Designing a nanobody against a bacterial DUF4143 domain-containing protein

The target, a DUF4143 domain-containing protein: MNPKKVYCVDNGVVFVTSPSFTRDEGRRLENMVFAELRRRYSEIFYYNENRKECDFIVVRNSVPQLAIQVCYALTAENRKREVDGLLDALSFFKMGHGLILTYNQHDKFSVGDKTIEALPVSEYFKD

The starting nanobody, numbered sequentially along its chain: QVQLAESGGGLVQPGGSLRLSCSASGGKFHLFIMGWYRQAPGKQRELVASIPLGSSGNTNYADSVKGRFTISRDNVEKRVYLEMNNLKPEDTAVYYCNAERGSTEYWGQGTQVTVSS

Structure prediction before any mutation:
């Protein structure tokens, strides 16, 4: 397992400077998403507060724009963790819509005033 | 491919108001970050306002327009709006609608706004 290189910026929010290297398909997918986001965005952060994690927070002009979880497959075992982490990030950054980028799953649902949409990485980045 | 079309520009006196509209076709509108940019003669194109995914959230405004301009979106009609109040001569520019998703972005053709006595 290769460690992710992370720089802490503020209150459990950290700047992601390079992809982690791994044979794990989940980490590979996360690295692909990071590489694609870096093509357009220069400020990409990792959110981590009290065991609540969100893989990518994209910021532009000091304003959070996107909150993205990357999850190869949502399963009964990981769904609560992945969704709760995204919801916590959305609340912290006062955002109403969050994304879960997956290998091949689609879903869309609401929790309170937040909307969460899951879709494949390939579909999100495809023209 | 996404196509964007702006409307609502025109000539207005200082202190006046205008409402710009941008219609979008193609793609899933709700997945785009939508924005308005402007370009005055001899200047670089600059961000005026942007609105993230969904119909609410963290709107972003240039300092020069805060309190005067409001961006909003209608995901059902696939439109984004810019309400411009208390217009000033320095707001004179071509205003462009912008849509972005992931690493891709699309631009409209622009609509002229002229603020003059």
């Amino acid at each position: 397992m290769n460690p992710k290189k992370v720089y802490c910026v503020d209150n459990g929010v950290v700047f992601v400077t390079s992809p982690s290297f791994t044979r794990d398909e989940g980490r590979r997918l996360e690295n692909m998403v990071f590489a694609e986001l870096r093509r357009r965005y220069s400020e990409i952060f990792y959110y981590n507060e009290n065991r609540k994690e969100c893989d990518f927070i994209v910021v532009r002009n000091s304003v959070p724009q996107l909150a993205i979880q990357v999850c190869y497959a949502l399963t009964a075992e990981n769904r609560k963790r992945e969704v709760d982490g995204l919801l916590d990030a959305l609340s912290f950054f006062k955002m109403g819509h969050g994304l879960i980028l997956t290998y091949n799953q689609h879903d869309k649902f609401s929790v309170g005033d937040k909307t969460i949409e899951a879709l494949p990485v390939s579909e999100y980045f495809k023209d | 491919q996404v196509q964007l079309a702006e409307s609502g520009g025109g000539l207005v006196q200082p202190g006046g108001s205008l409402r710009l509209s941008c219609s979008a076709s193609g793609g899933k509108f709700h997945l785009f970050i939508m924005g308005w940019y402007r370009q005055a003669p001899g200047k670089q194109r600059e961000l005026v306002a942007s609105i993230p995914l969904g119909s609410s959230g963290n709107t972003n405004y240039a300092d020069s327009v805060k309190g005067r301009f409001t961006i909003s979106r209608d995901n059902v009609e696939k439109r984004v709006y810019l309400e411009m109040n208390n217009l000033k001569p320095e707001d004179t520019a071509v205003y462009y609608c912008n849509a972005e998703r992931g690493s891709t972005e699309y631009w409209g053709q622009g609509t002229q706004v002229t603020v003059s006595s």

All structures and binding outcomes described here are computed predictions, not measurements.

The starting design is the first baseline. Its Ile33 rests against target Leu66, while Thr104 and Tyr106 in CDR3 hydrogen-bond to target Asp127. What does Ile33→Ser/Thr104→Lys/Tyr106→Ile do to complex formation? It is predicted to be disfavoured, and the changes are dropped. Lys104 still reaches Asp127, but Ser33 only grazes Leu66 and Ile106 has no lasting contact. Lost packing and lost hydrogen bonding may both contribute.

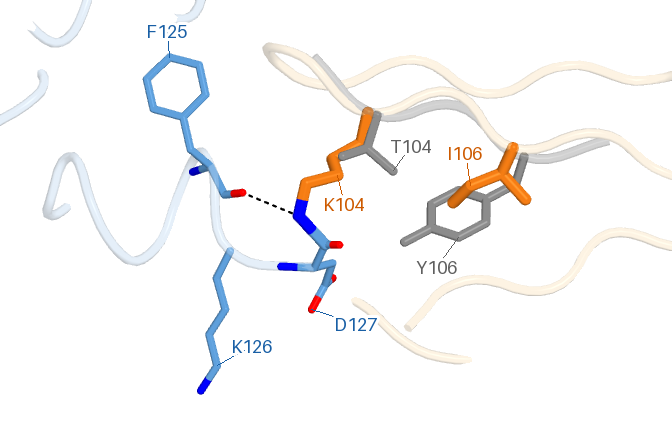
Thr104→Lys/Tyr106→Ile near target Phe125, Lys126 and Asp127, with old side chains gray, new ones orange and target residues blue. The close-ups each come from a single predicted structure, whose polar contacts are dashed; only those that persist from model to model count as bonds in the text.

In CDR2, Leu53 lies on target Leu66, His97 and Leu99, and Asn58 meets target Val63 and the Phe93 backbone. In CDR3, Glu105 forms a salt bridge with target Arg40. Does Leu53→Ile/Asn58→Lys/Glu105→Gln gain affinity? No, predicted affinity is about the same, and the baseline stands. Ile53 keeps the same partners, while the Phe93 hydrogen bond and the salt bridge disappear. Gains and losses could be cancelling.

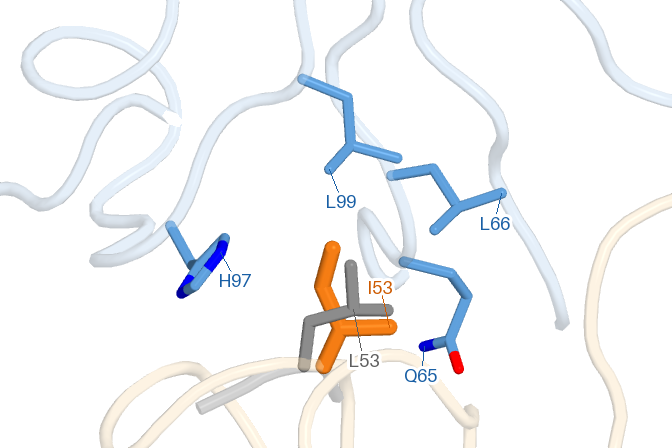
Leu53→Ile beside target Gln65, Leu66, His97 and Leu99.

Suppose Leu53→Val alone shortens the side chain lying on target Leu66, His97 and Leu99. Would the nanobody become a poorer binder? Yes, a poorer one is predicted, so leucine stays. Val53 loses Leu99, which suggests that valine is too short to span this largely hydrophobic patch.

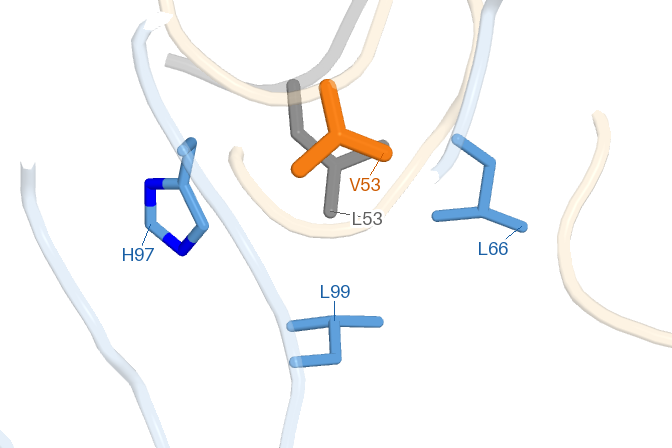
Leu53→Val beside target Leu66, His97 and Leu99.

Next door in CDR2, Pro52 only brushes target Gln65. What is the verdict on Pro52→Gly? It is predicted to be beneficial and joins the baseline. Gly52 makes equally light contact, but binder Tyr37 gains a hydrogen bond to target Arg60, while binder Asn58 leaves target Val63. Removing the rigid proline ring may let the loop and its surroundings settle differently.

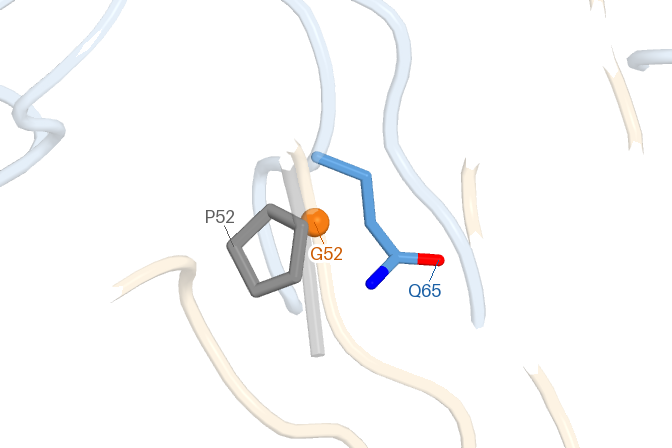
Pro52→Gly beside target Gln65.

Binder Leu53 covers its hydrophobic patch, Gly54 skims target His97, and Tyr106 hydrogen-bonds to target Asp127. Does the Leu53→His/Gly54→Pro/Tyr106→Phe variant bind less or more avidly than the baseline? Far less avidly, by prediction, and it is discarded. No reliable binding arrangement emerges, so contacts cannot separate the effects of a more polar residue, a stiffer loop and a missing hydroxyl.

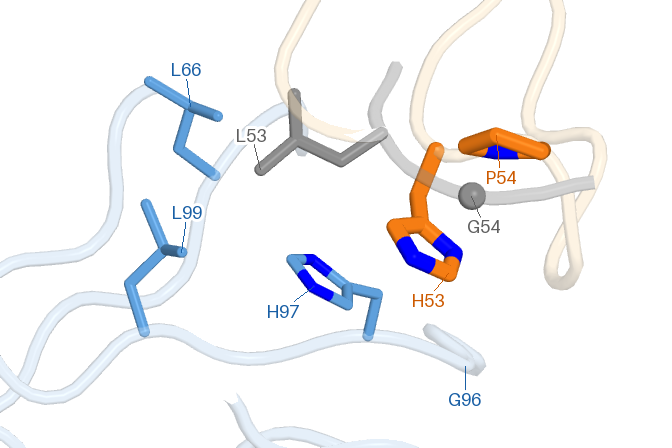
Leu53→His/Gly54→Pro with target Leu66, Gly96, His97 and Leu99.

Binder Asn58 now hydrogen-bonds to the backbone of target Pro64 and Phe93. How does Asn58→Asp affect complex formation? It is predicted to be disfavoured, so asparagine stays. Asp58 loses both bonds, and binder Asn60 loses its bond to the target Arg60 backbone. A likely reason is that aspartate, unlike asparagine, cannot donate hydrogen bonds to backbone carbonyls.

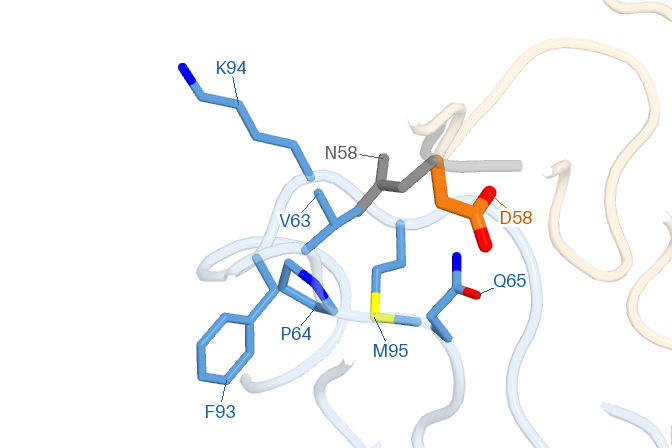
Asn58→Asp among target Pro64, Gln65, Phe93 and Met95.

Binder Phe32 has no lasting target contact, Gly52 brushes target Gln65, and Ser103 hydrogen-bonds to target Glu36 while leaning on Arg39 of the same helix. Is Phe32→His/Gly52→Tyr/Ser103→Trp a gain-of-affinity combination? No, predicted affinity falls sharply, and the baseline is kept. The variant cannot be placed reliably. Large rings replacing small residues may crowd the interface, but no single change can be blamed.

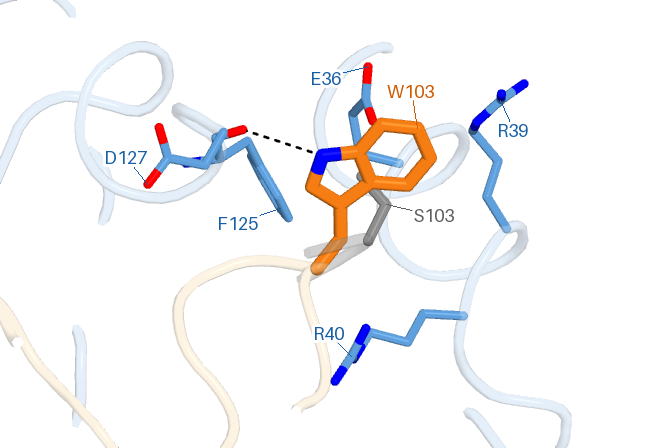
Ser103→Trp with target Glu36, Arg39 and Arg40.

Binder Gly102 sits lightly against target Arg40, Tyr41, Tyr124 and Phe125. Suppose Leu53→Ala/Gly102→Asp/Ser103→Gly replaces it, along with the residues contacting the target's Leu66 patch and Glu36. Would this be a poorer binder? Yes, it is predicted to be far poorer and is set aside. Without a dependable modelled complex, lost side-chain contacts and a charge in a tight space remain only possible causes.

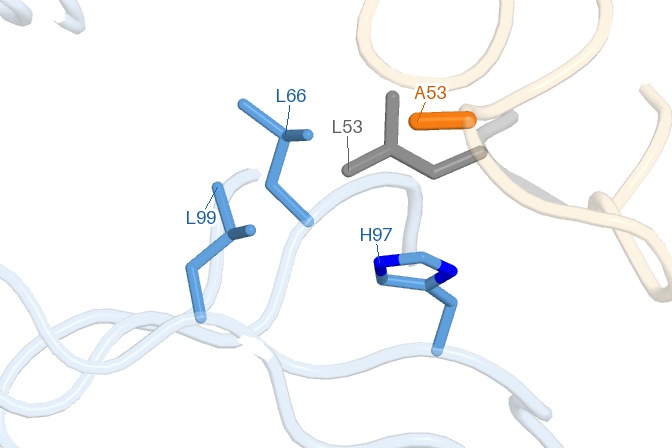
Leu53→Ala laid onto the baseline's pose, with target Leu66, His97 and Leu99.

Binder Leu53 still contacts target Leu66, His97 and Leu99. What is the verdict on Leu53→Ile alone, with Gly52 now present? The prediction is beneficial, and Ile53 is carried forward. It keeps the same partners, while binder Tyr37 and Ser50 lose hydrogen bonds to target Arg60 and Gln65, respectively. The contacts do not explain the gain, though isoleucine's shape may fit the patch better.

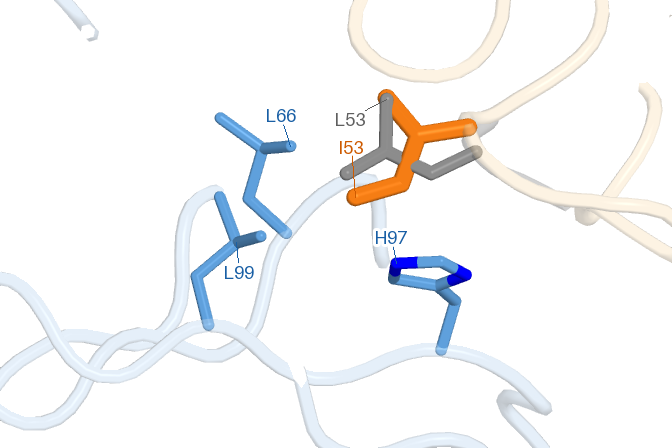
Leu53→Ile against target Leu66, His97 and Leu99.

In this baseline, Thr104 only skims target Arg40, Phe125 and Asp127. Does the Thr104→Ser variant bind less or more avidly? About equally avidly, as computed, so threonine stays. Serine makes the same faint contacts, suggesting that threonine's methyl group adds little.

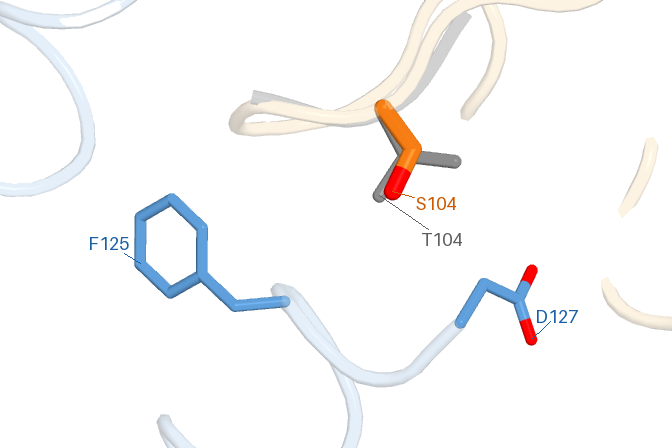
Thr104→Ser near target Phe125 and Asp127.

In CDR1, His30 hydrogen-bonds to target Glu117. In CDR3, Gly102 lies by the target's aromatic rings and Glu105 pairs with target Arg40. What does His30→Asn/Gly102→Arg/Glu105→Tyr do to complex formation? It is predicted to be strongly disfavoured, and none of the changes is kept. No trustworthy structure results. Arginine may be too large for the glycine's site, but this trial does not isolate it.

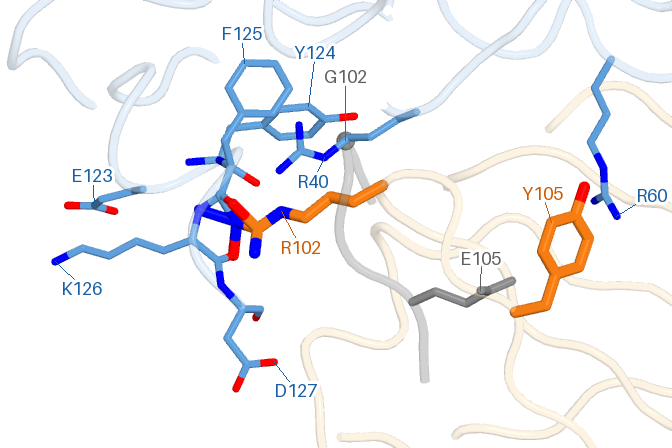
Gly102→Arg/Glu105→Tyr with target Arg40, Arg60, Tyr124 and Phe125.

Binder Ile53 sits on the target strands bearing Leu66, His97 and Leu99. Is Ile53→His a gain-of-affinity substitution? No, it greatly reduces predicted affinity, and isoleucine stays. His53 still touches both leucines and adds hydrogen bonds to the backbone of target Gln65, Ala67 and His97, while CDR1 also gains contacts. Burying a polar ring here probably costs more than those bonds repay.

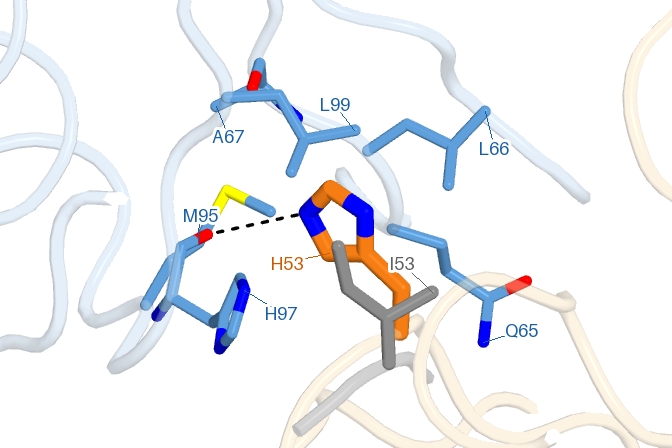
Ile53→His among target Gln65, Leu66, Ala67, His97 and Leu99.

Suppose Glu105→Ser replaces a CDR3 glutamate that is salt-bridged to target Arg40. Would the nanobody become a poorer binder? No, it is predicted to be about as good as before, and the baseline is unchanged. Ser105 hardly reaches Arg40. The bridge seems dispensable, perhaps because binder Glu100 also pairs with that arginine.

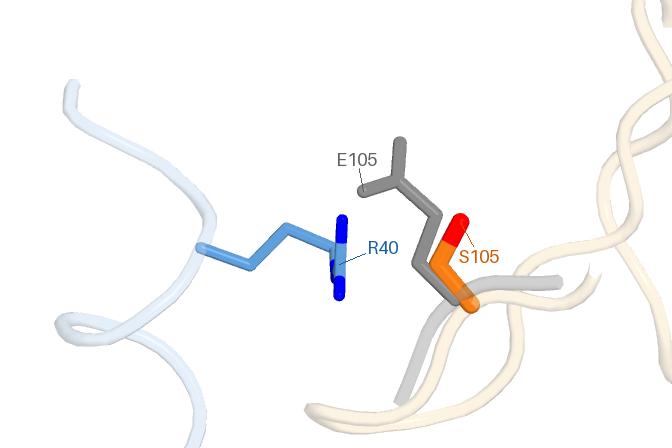
Glu105→Ser beside target Arg40.

Binder Tyr106 hydrogen-bonds to Asp127 at the end of the target chain. What is the verdict on Tyr106→Leu? The prediction is neutral, and tyrosine is retained. Leu106 makes no persistent contact, so the bond appears to be worth little, possibly because water can replace it.

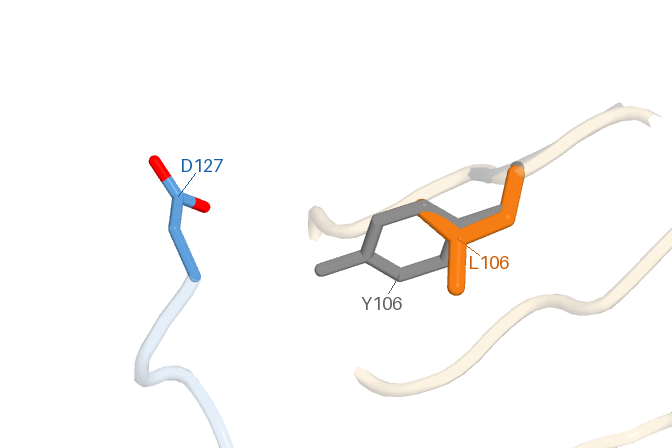
Tyr106→Leu near target Asp127.

Binder His30 both rests on target Glu117 and hydrogen-bonds to it. Does the His30→Tyr variant bind less or more avidly than the baseline? Less avidly, in the prediction, so histidine stays. Tyr30 keeps both interactions and also touches target His97, so the contacts do not account for the loss. Histidine's smaller size or capacity for positive charge may suit the glutamate better.

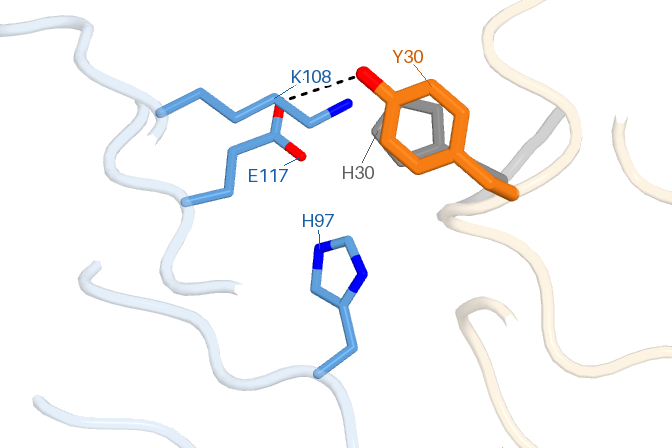
His30→Tyr with target His97, Lys108 and Glu117.

Binder Lys28 forms a salt bridge with target Glu123, Asn58 bonds to the target Pro64 backbone, and Arg101 bonds to the backbone of target Tyr124 and Lys126. How does Lys28→Tyr/Asn58→Trp/Arg101→Lys affect complex formation? It is predicted to be favoured, and all three changes enter the baseline. Tyr28 lies against target Leu119 and hydrogen-bonds to Glu123. Trp58 covers target Val63 and Gln65, bonding to the latter's backbone. Lys101 keeps the arginine's backbone partners and adds Glu123, while binder Ser56 gains a backbone bond to target Gly96. The aromatic rings plausibly bury more surface while preserving hydrogen bonding, but the credit belongs to the set.

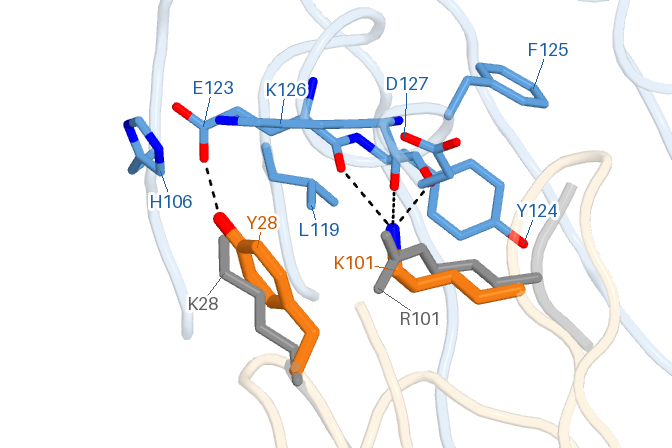
Lys28→Tyr/Arg101→Lys with target Leu119, Glu123, Tyr124 and Lys126.

Binder Gly102 still makes only glancing contact with target Arg40, Tyr41, Tyr124 and Phe125. Is Gly102→Met a gain-of-affinity substitution? No, predicted affinity drops steeply, and glycine stays. Met102 presses against all of these and target Leu37, but binder Glu100 loses its salt bridge to Arg40 and binder Lys101 its bond to target Glu123. Making room for the side chain probably displaces the loop.

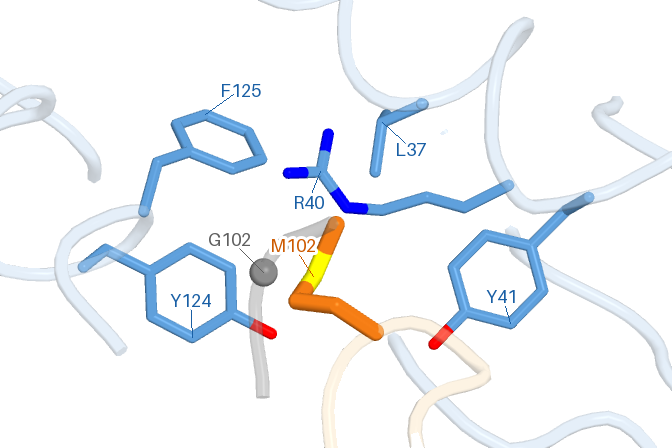
Gly102→Met among target Leu37, Arg40, Tyr41, Tyr124 and Phe125.

Suppose Gly102→Ile puts a branched side chain at that same lightly touching spot by the target's helices. Would this be a poorer binder? Yes, a far poorer one is predicted, and it is dropped. Ile102 contacts target Glu36, Leu37, Tyr124 and Phe125, but the same Glu100 and Lys101 interactions break, and binder Ser103 leaves target Arg39. Again, bulk seems to disturb the neighbours.

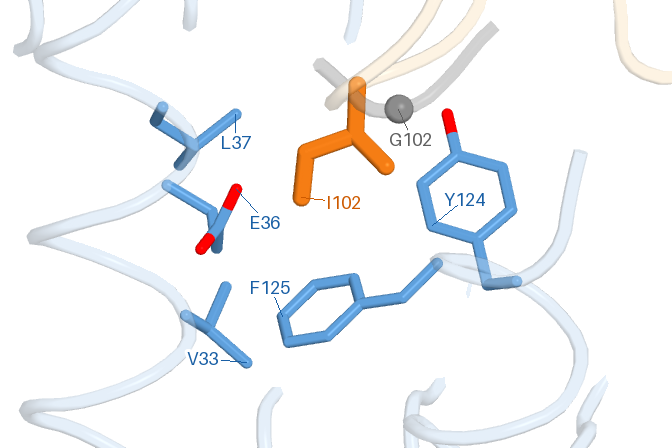
Gly102→Ile among target Val33, Glu36, Leu37, Tyr124 and Phe125.

The best design carries Lys28→Tyr/Pro52→Gly/Leu53→Ile/Asn58→Trp/Arg101→Lys. It is predicted to bind far better than the starting nanobody, and its interface is modelled with confidence.

Its sequence: QVQLAESGGGLVQPGGSLRLSCSASGGYFHLFIMGWYRQAPGKQRELVASIGIGSSGWTNYADSVKGRFTISRDNVEKRVYLEMNNLKPEDTAVYYCNAEKGSTEYWGQGTQVTVSS

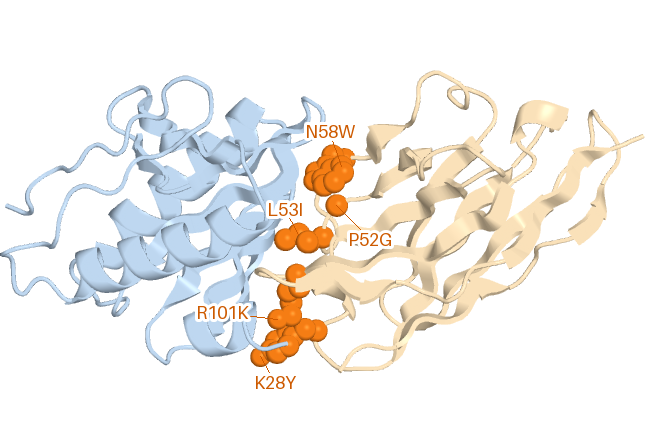
The whole final complex, with the target pale blue, the binder pale orange and side chains that differ from the start as orange spheres.

Against the target's strands, the predictions favour a hydrophobic residue at binder position 53 that spans target Leu66, His97 and Leu99. Isoleucine does best, while shorter valine and polar histidine are worth avoiding. Glycine is preferred to proline at position 52. Position 58 accommodates asparagine or tryptophan, which can donate hydrogen bonds to the target backbone, but fares worse with aspartate. In CDR1, histidine is preferred to tyrosine at position 30, facing target Glu117. Tyr28, Trp58 and Lys101 are supported only as a group.

Against the target's helices, the predictions favour a CDR3 that keeps Gly102, with Glu100 paired to target Arg40 and Arg60 and a basic residue at 101 bonding to the backbone around target Tyr124. Bulk at 102 is strongly disfavoured even when it adds contacts, whereas binder positions 104, 105 and 106 each tolerate the single change tried.